# Side-chain preferences of a nanobody modelled against FliW

The target was the flagellar assembly factor FliW from Eubacteriales. The site comprised a largely hydrophobic group of strand residues, bordered by a helical phenylalanine and by loops rich in aspartate and glutamate.

Target sequence: MQINTEPFGAIEIHEEDVITFPEGIPGFEELRRFTLLSMGEGFVNFFWLQSLERPEICFVVTDPFVIYNGYEVKLEDADVEFLGITSPDTVLTLVVVVIPEDPRDIRVNLKAPLIINVEKKLGKQVLQQDESLPIRYYLNR

Starting nanobody (VHH) sequence: QLQLVESGGGLVQAGGSMRLSCAASRNLILRNMGWHRQAPGKQRELVAKILKDRINYADSVKGRFTISRDNTKNTVYLQMNSLKVEDTAVYYCAAFEDSSTVDYWGQGTQVTVSS

Folding the sequences together gives this model.
Amino acid sequence: MQINTEPFGAIEIHEEDVITFPEGIPGFEELRRFTLLSMGEGFVNFFWLQSLERPEICFVVTDPFVIYNGYEVKLEDADVEFLGITSPDTVLTLVVVVIPEDPRDIRVNLKAPLIINVEKKLGKQVLQQDESLPIRYYLNR
Amino acid sequence: QLQLVESGGGLVQAGGSMRLSCAASRNLILRNMGWHRQAPGKQRELVAKILKDRINYADSVKGRFTISRDNTKNTVYLQMNSLKVEDTAVYYCAAFEDSSTVDYWGQGTQVTVSS
Repeated sequence: MQINTEPFGAIEIHEEDVITFPEGIPGFEELRRFTLLSMGEGFVNFFWLQSLERPEICFVVTDPFVIYNGYEVKLEDADVEFLGITSPDTVLTLVVVVIPEDPRDIRVNLKAPLIINVEKKLGKQVLQQDESLPIRYYLNR
Repeated sequence: QLQLVESGGGLVQAGGSMRLSCAASRNLILRNMGWHRQAPGKQRELVAKILKDRINYADSVKGRFTISRDNTKNTVYLQMNSLKVEDTAVYYCAAFEDSSTVDYWGQGTQVTVSS
């Protein structure tokens, strides 16, 4: 299938590369279908999370296990059931990167990871209960 | 449909090294990817599997083989060091449908390790 994107133009994707967020993402609840795109050389651990519904909406996401020592994710039984998770081998964990005008303020919210079942192609933002996880974890400081 | 094409196989002396590549027709970001091998008269066996940074190796290759991927090139690699005659096999790139089921196979590349 072909989709239009503002930053990348028309791209071809396969239905199996589409991730469904049945509840959307907080602040963007109407957007439910996304795909992951590589950001290219030099940005190995960063991806675009591109909306299929709105070509101008694209999040930058990254792997929290690379940037934060000892990062752990806890999923409640309800989240495991919602996402259809049967094995940790099917779980992809990402965090949204906030990119303000000043690059020194680039940060992630480690308390609110996106959890994706790559087998079922289902995603959900799952707020972590661990109060020690920073809501603002700066990447360039 | 996802197409997988292996390259880099051939003849190598025992103790030598070889790197296999698997080029995919589209991005692999959401895929568990792996390498399997099949020696003559044997069943196909898992060698290595990777999803992002989560990697599993067969015990027979741990410490000698390294799987990696480059999502910007839609490519999976298998670096094989300290090769042994028993590593002789056809090596297949695989894309997993779930944690244990492969839904796409490459055509395979022959690796022959001579004594």

All structures were computer-generated, and the effects on binding were predicted from them rather than measured. Each candidate carried one mutation and was compared with the template, the best design up to that point. Residues are numbered sequentially along each chain, not by an antibody convention.

## 1. Asparagine in place of Leu51

The variant with asparagine in place of Leu51, in CDR2, was predicted to engage FliW less strongly than the template did. The leucine had lightly brushed the target's Asp89, Thr90, Val91 and Val118. The candidate could not be placed reliably, but a polar amide may have been a poor neighbor for the valines.

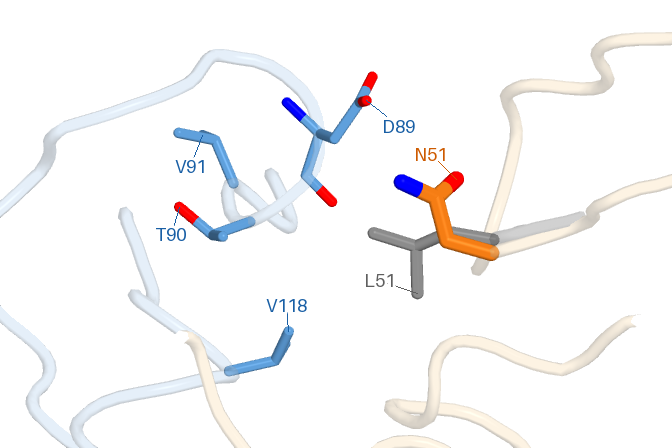
Asparagine (orange) in place of Leu51 (gray), overlaid on the template's pose, with FliW Asp89, Thr90, Val91 and Val118 in blue. Throughout, dashed lines are the polar contacts of just the one model drawn; a bond that most other predictions lack is treated as absent in the text.

## 2. Lysine in place of Arg26

Lysine in place of Arg26, in CDR1, was computed to be unfavorable for binding. The arginine had rested against the target's His14 and Glu16 and formed salt bridges with Glu16 and Asp17. No dependable complex emerged for lysine. Since the charge was conserved, the result suggested that arginine's broad guanidinium group also mattered.

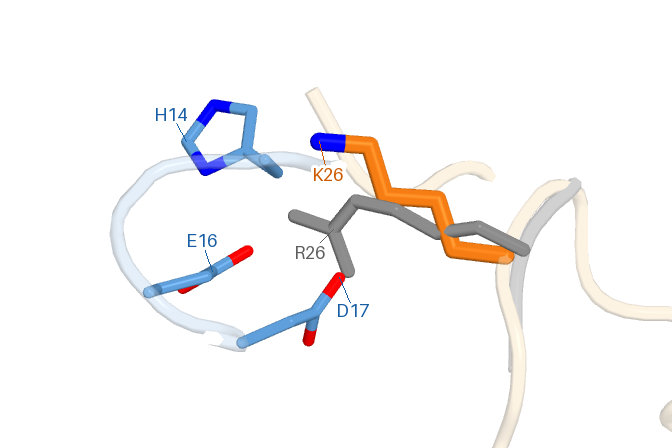
Lysine in place of Arg26, overlaid on the template's pose beside FliW His14, Glu16 and Asp17.

## 3. Glutamine in place of Arg54

Glutamine in place of Arg54, in CDR2, was predicted to reduce affinity relative to the template. The arginine had hydrogen-bonded to the backbone of the target's Pro88. The shorter, neutral glutamine might not have reached as far, although the candidate's placement was too uncertain to show this.

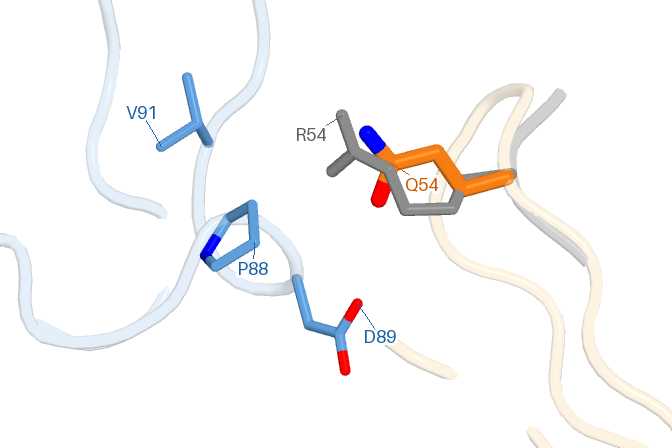
Glutamine in place of Arg54, overlaid on the template's pose beside FliW Pro88, Asp89 and Val91.

## 4. Serine in place of Arg26

With serine in place of Arg26, the nanobody was expected to engage FliW less strongly than the template did. Its binding geometry remained unresolved, but a small neutral residue could not have reproduced the salt bridges to the target's Glu16 and Asp17. The starting design remained the template.

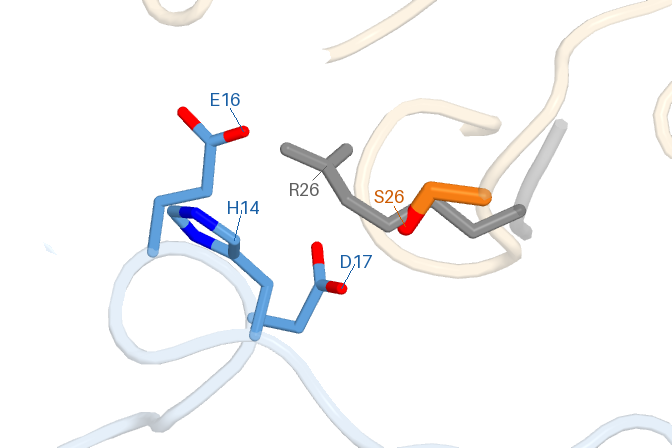
Serine in place of Arg26, overlaid on the template's pose beside FliW His14, Glu16 and Asp17.

## 5. Serine in place of Asp98

Serine in place of Asp98, in CDR3, had a favorable predicted effect, and this candidate became the template. The aspartate had lain against the target's Glu119, bringing negative charges together. Serine kept the contact without the charge, so the gain probably reflected relief of repulsion.

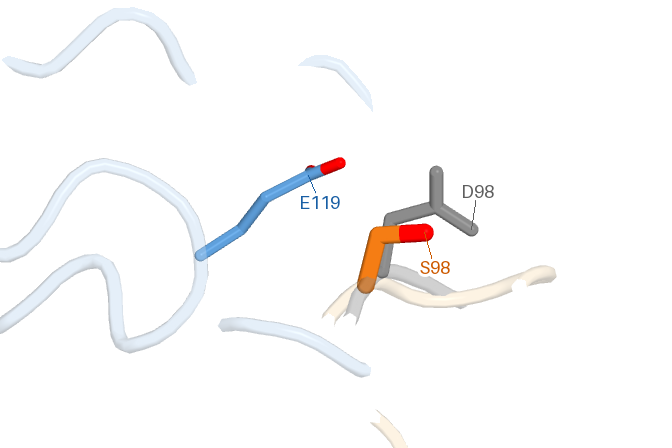
Serine in place of Asp98, with FliW Glu119.

## 6. Tyrosine in place of Leu30

Tyrosine in place of Leu30, in CDR1, was predicted to reduce affinity greatly. The leucine had nestled among the target's Asp17, Ile19, Val118 and Lys121. The candidate yielded no trustworthy arrangement, perhaps because a rigid aromatic ring was too large for that space.

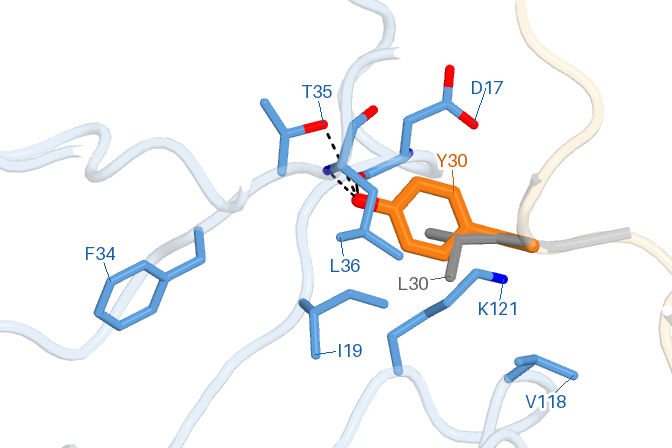
Tyrosine in place of Leu30, with FliW residues including Asp17, Ile19, Leu36, Val118 and Lys121.

## 7. Serine in place of Glu97

The variant with serine in place of Glu97, in CDR3, was modelled as engaging FliW more strongly than the template did, and Ser97 was carried forward with Ser98. Both glutamate and serine only grazed the target's Glu119, so direct contacts did not explain the gain. Removing negative charge near an acidic surface may have helped at longer range.

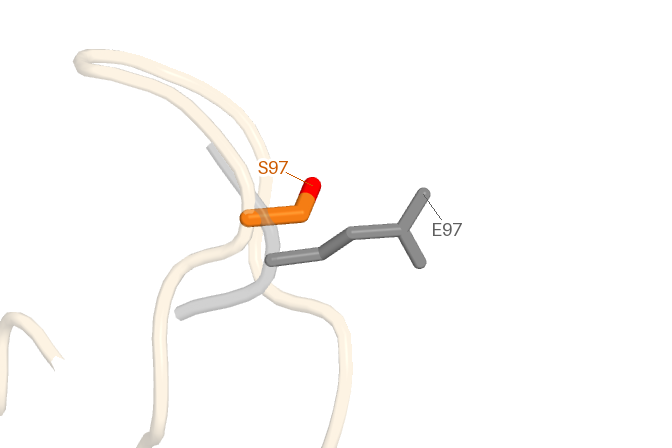
Serine in place of Glu97, with no FliW residue near enough to be drawn.

## 8. Glutamate in place of Asp53

Glutamate in place of Asp53, in CDR2, had essentially no computed effect on binding, and the template was retained. The aspartate had made marginal contact with the target's Phe65, whereas glutamate brought its charge near the target's Asp63. That proximity carried no evident net penalty.

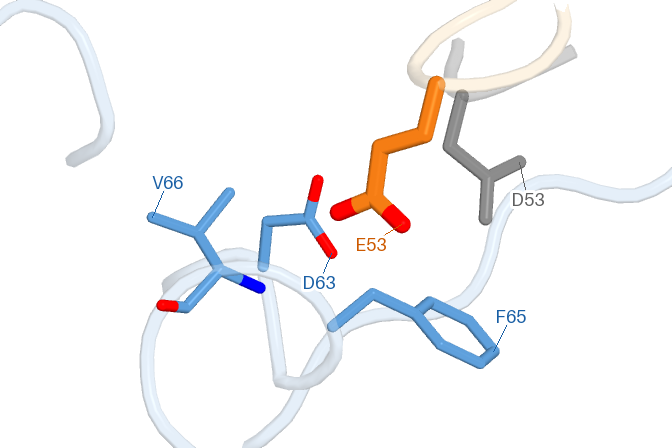
Glutamate in place of Asp53, with FliW Asp63, Phe65 and Val66.

## 9. Tyrosine in place of Ile29

Tyrosine in place of Ile29, in CDR1, was predicted to lower affinity sharply. The isoleucine had sat against the target's Leu36, Leu37, Ser38 and Phe47. Tyrosine kept these contacts except that with Ser38, while the binder's Arg31 lost a salt bridge to the target's Asp17. The bulkier ring may therefore have disturbed the seating of the surrounding loop.

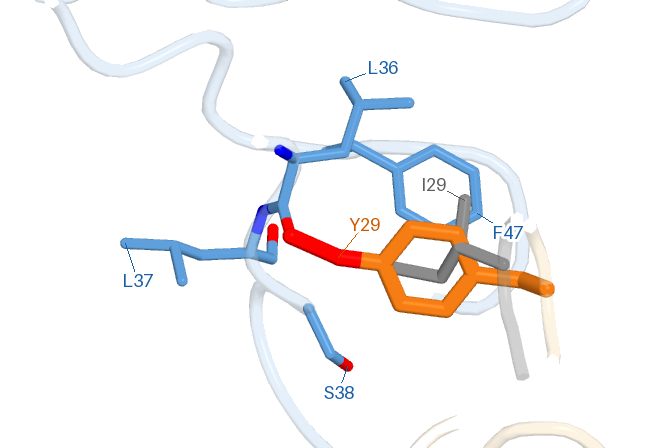
Tyrosine in place of Ile29, with FliW Leu36, Leu37, Ser38 and Phe47.

## 10. Histidine in place of Arg26

The candidate with histidine in place of Arg26 was computed to engage FliW less strongly than the template did. Histidine touched and hydrogen-bonded to the target's His14 and Glu16, but lacked arginine's salt bridges to Glu16 and Asp17. Hydrogen bonds from a mostly neutral ring apparently did not compensate for the lost charge pairing.

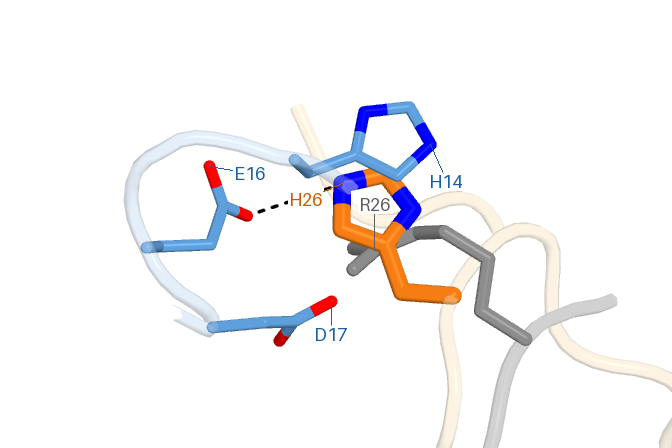
Histidine in place of Arg26, with FliW His14, Glu16 and Asp17.

## 11. Serine in place of Arg26

Serine in place of Arg26, now on the template carrying Ser97 and Ser98, was predicted to be strongly unfavorable. Here the arginine had leaned on the target's His14 and paired with Glu16 and Asp17. Serine again gave no reliable complex, consistent with those salt bridges helping to anchor CDR1.

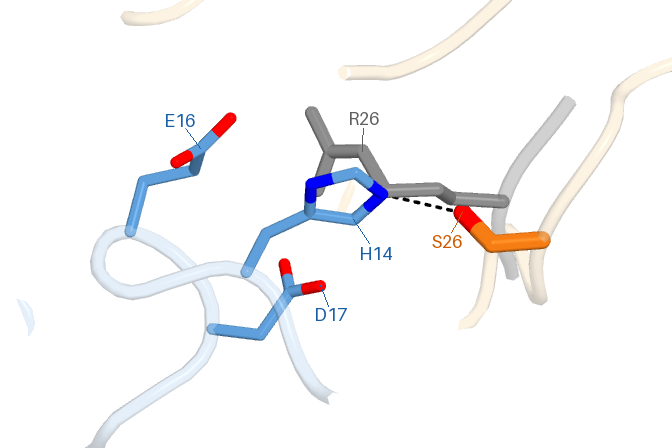
Serine in place of Arg26, with FliW His14, Glu16 and Asp17.

## 12. Glutamate in place of Leu30

Compared with the template, glutamate in place of Leu30 was expected to reduce affinity severely. The leucine had contacted the target's Asp17, Ile19, Leu36 and Lys121. The candidate's orientation was uncertain, but a carboxylate would plausibly have been costly to bury beside hydrophobic residues and an aspartate, despite the nearby lysine.

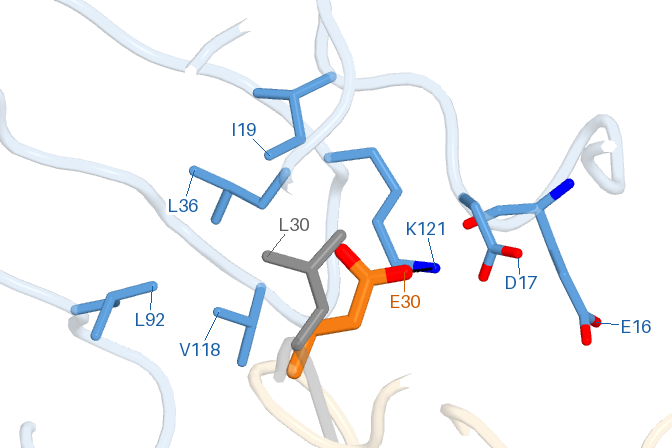
Glutamate in place of Leu30, with FliW residues including Asp17, Ile19, Leu36 and Lys121.

## 13. Glycine in place of Lys52

The variant with glycine in place of Lys52, in CDR2, was predicted to engage FliW far more strongly than the template did, and replaced it. The lysine had lain against the target's Asp63 and Leu92, forming a salt bridge with the former, whereas glycine scarcely reached either. The binder's Arg31 also lost its salt bridge to the target's Asp17.

In exchange, the binder's Lys49 and Arg54 settled against FliW Asp89, and the binder's Asp53 against FliW Phe65. Removing the long side chain, or adding backbone flexibility, probably let CDR2 fit more closely, outweighing the lost salt bridges.

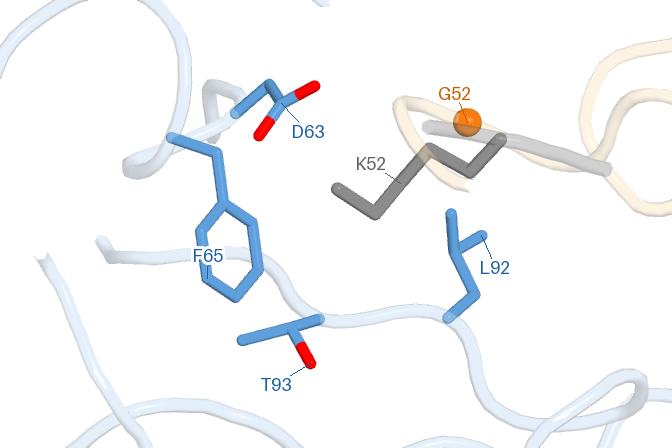
Glycine in place of Lys52, with FliW Asp63, Phe65, Leu92 and Thr93.

## 14. Glutamate in place of Asp53

On the Gly52 template, glutamate in place of Asp53 had no appreciable predicted effect and was not adopted. The aspartate had rested on the target's Phe65, near the like charge of Asp63. Glutamate added contacts with the target's Asp63 and Val66 and a hydrogen bond from its own backbone to Asp63, while the binder's Leu51 met FliW Leu92. The like charges remained close, which may have offset these additions.

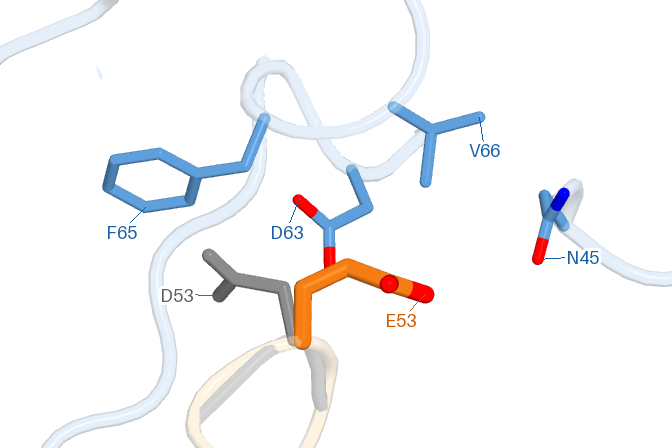
Glutamate in place of Asp53, with FliW Asn45, Asp63, Phe65 and Val66.

## 15. Glycine in place of Ser99

Glycine in place of Ser99, in CDR3, was predicted to reduce affinity. The serine's hydrogen bond to the target's Ser87 gave way to one between the glycine backbone and the target's Glu119, and the binder's Lys49 no longer pressed against FliW Asp89. The hydroxyl had possibly helped hold the nanobody against the loop bearing Ser87 and Asp89.

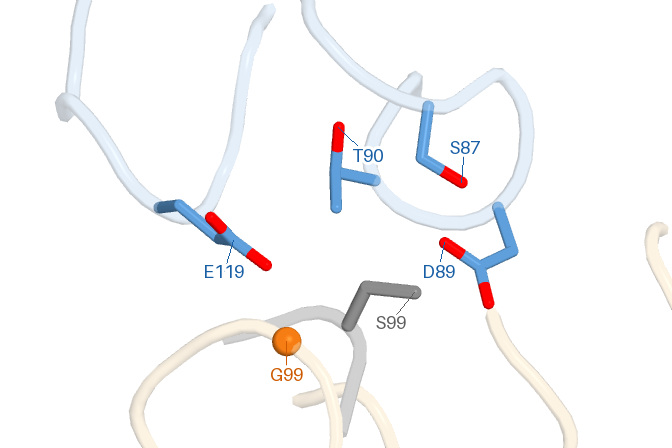
Glycine in place of Ser99, with FliW Ser87, Asp89, Thr90 and Glu119.

## 16. Histidine in place of Arg26

With histidine in place of Arg26, the nanobody was modelled as engaging FliW less strongly than the Gly52 template did. Histidine contacted and hydrogen-bonded to the target's His14 but forfeited the salt bridges to Glu16 and Asp17. The binder's Arg31 gained close contact with FliW Glu16 and a salt bridge to FliW Asp17, and the binder's Asp103 no longer lay near that glutamate. These adjustments seemingly fell short of replacing Arg26.

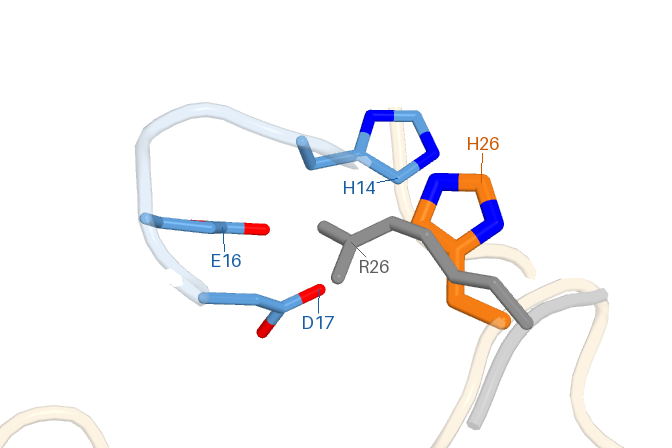
Histidine in place of Arg26, beside FliW His14, Glu16 and Asp17.

## The preferred design and the requirements of the site

The best design was candidate 13, which combined Gly52, Ser97 and Ser98. It was predicted to bind far better than the starting nanobody, and its interface was modelled with confidence.

Final sequence: QLQLVESGGGLVQAGGSMRLSCAASRNLILRNMGWHRQAPGKQRELVAKILGDRINYADSVKGRFTISRDNTKNTVYLQMNSLKVEDTAVYYCAAFSSSSTVDYWGQGTQVTVSS

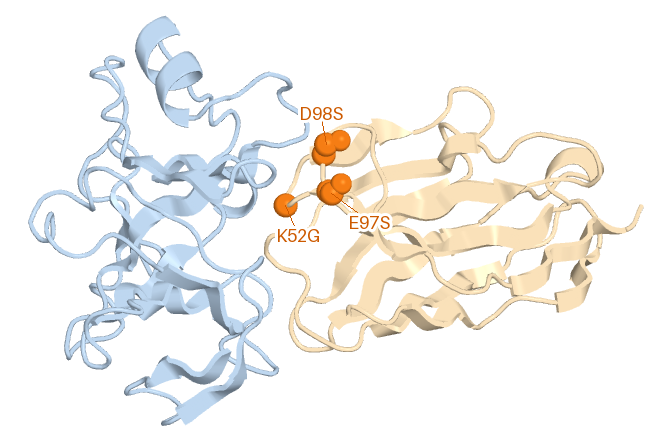
The final complex, with FliW in pale blue, the nanobody in pale orange and the side chains that differ from the start as orange spheres.

The predictions favored a CDR1 with arginine at position 26, paired with the target's Glu16 and Asp17; lysine, histidine and serine all fell short. They also favored aliphatic side chains on the target's hydrophobic patch: the binder's Ile29 against FliW Leu36, Leu37 and Phe47, and its Leu30 against FliW Ile19 and Leu36. Tyrosine at either position, or glutamate at position 30, was heavily penalized.

In CDR2, the preference was for leucine at 51 beside the target's valines, glycine over lysine at 52, and arginine at 54 reaching the backbone of FliW Pro88. Position 53 accepted either acidic residue. The binder's Asn27, Arg31, Asn32 and Lys49 also made polar contacts, but were never varied. In CDR3, the predictions favored serine at 99 for its hydrogen bond to FliW Ser87, and small neutral serines at 97 and 98, where acidic side chains near the target's Glu119 were best avoided.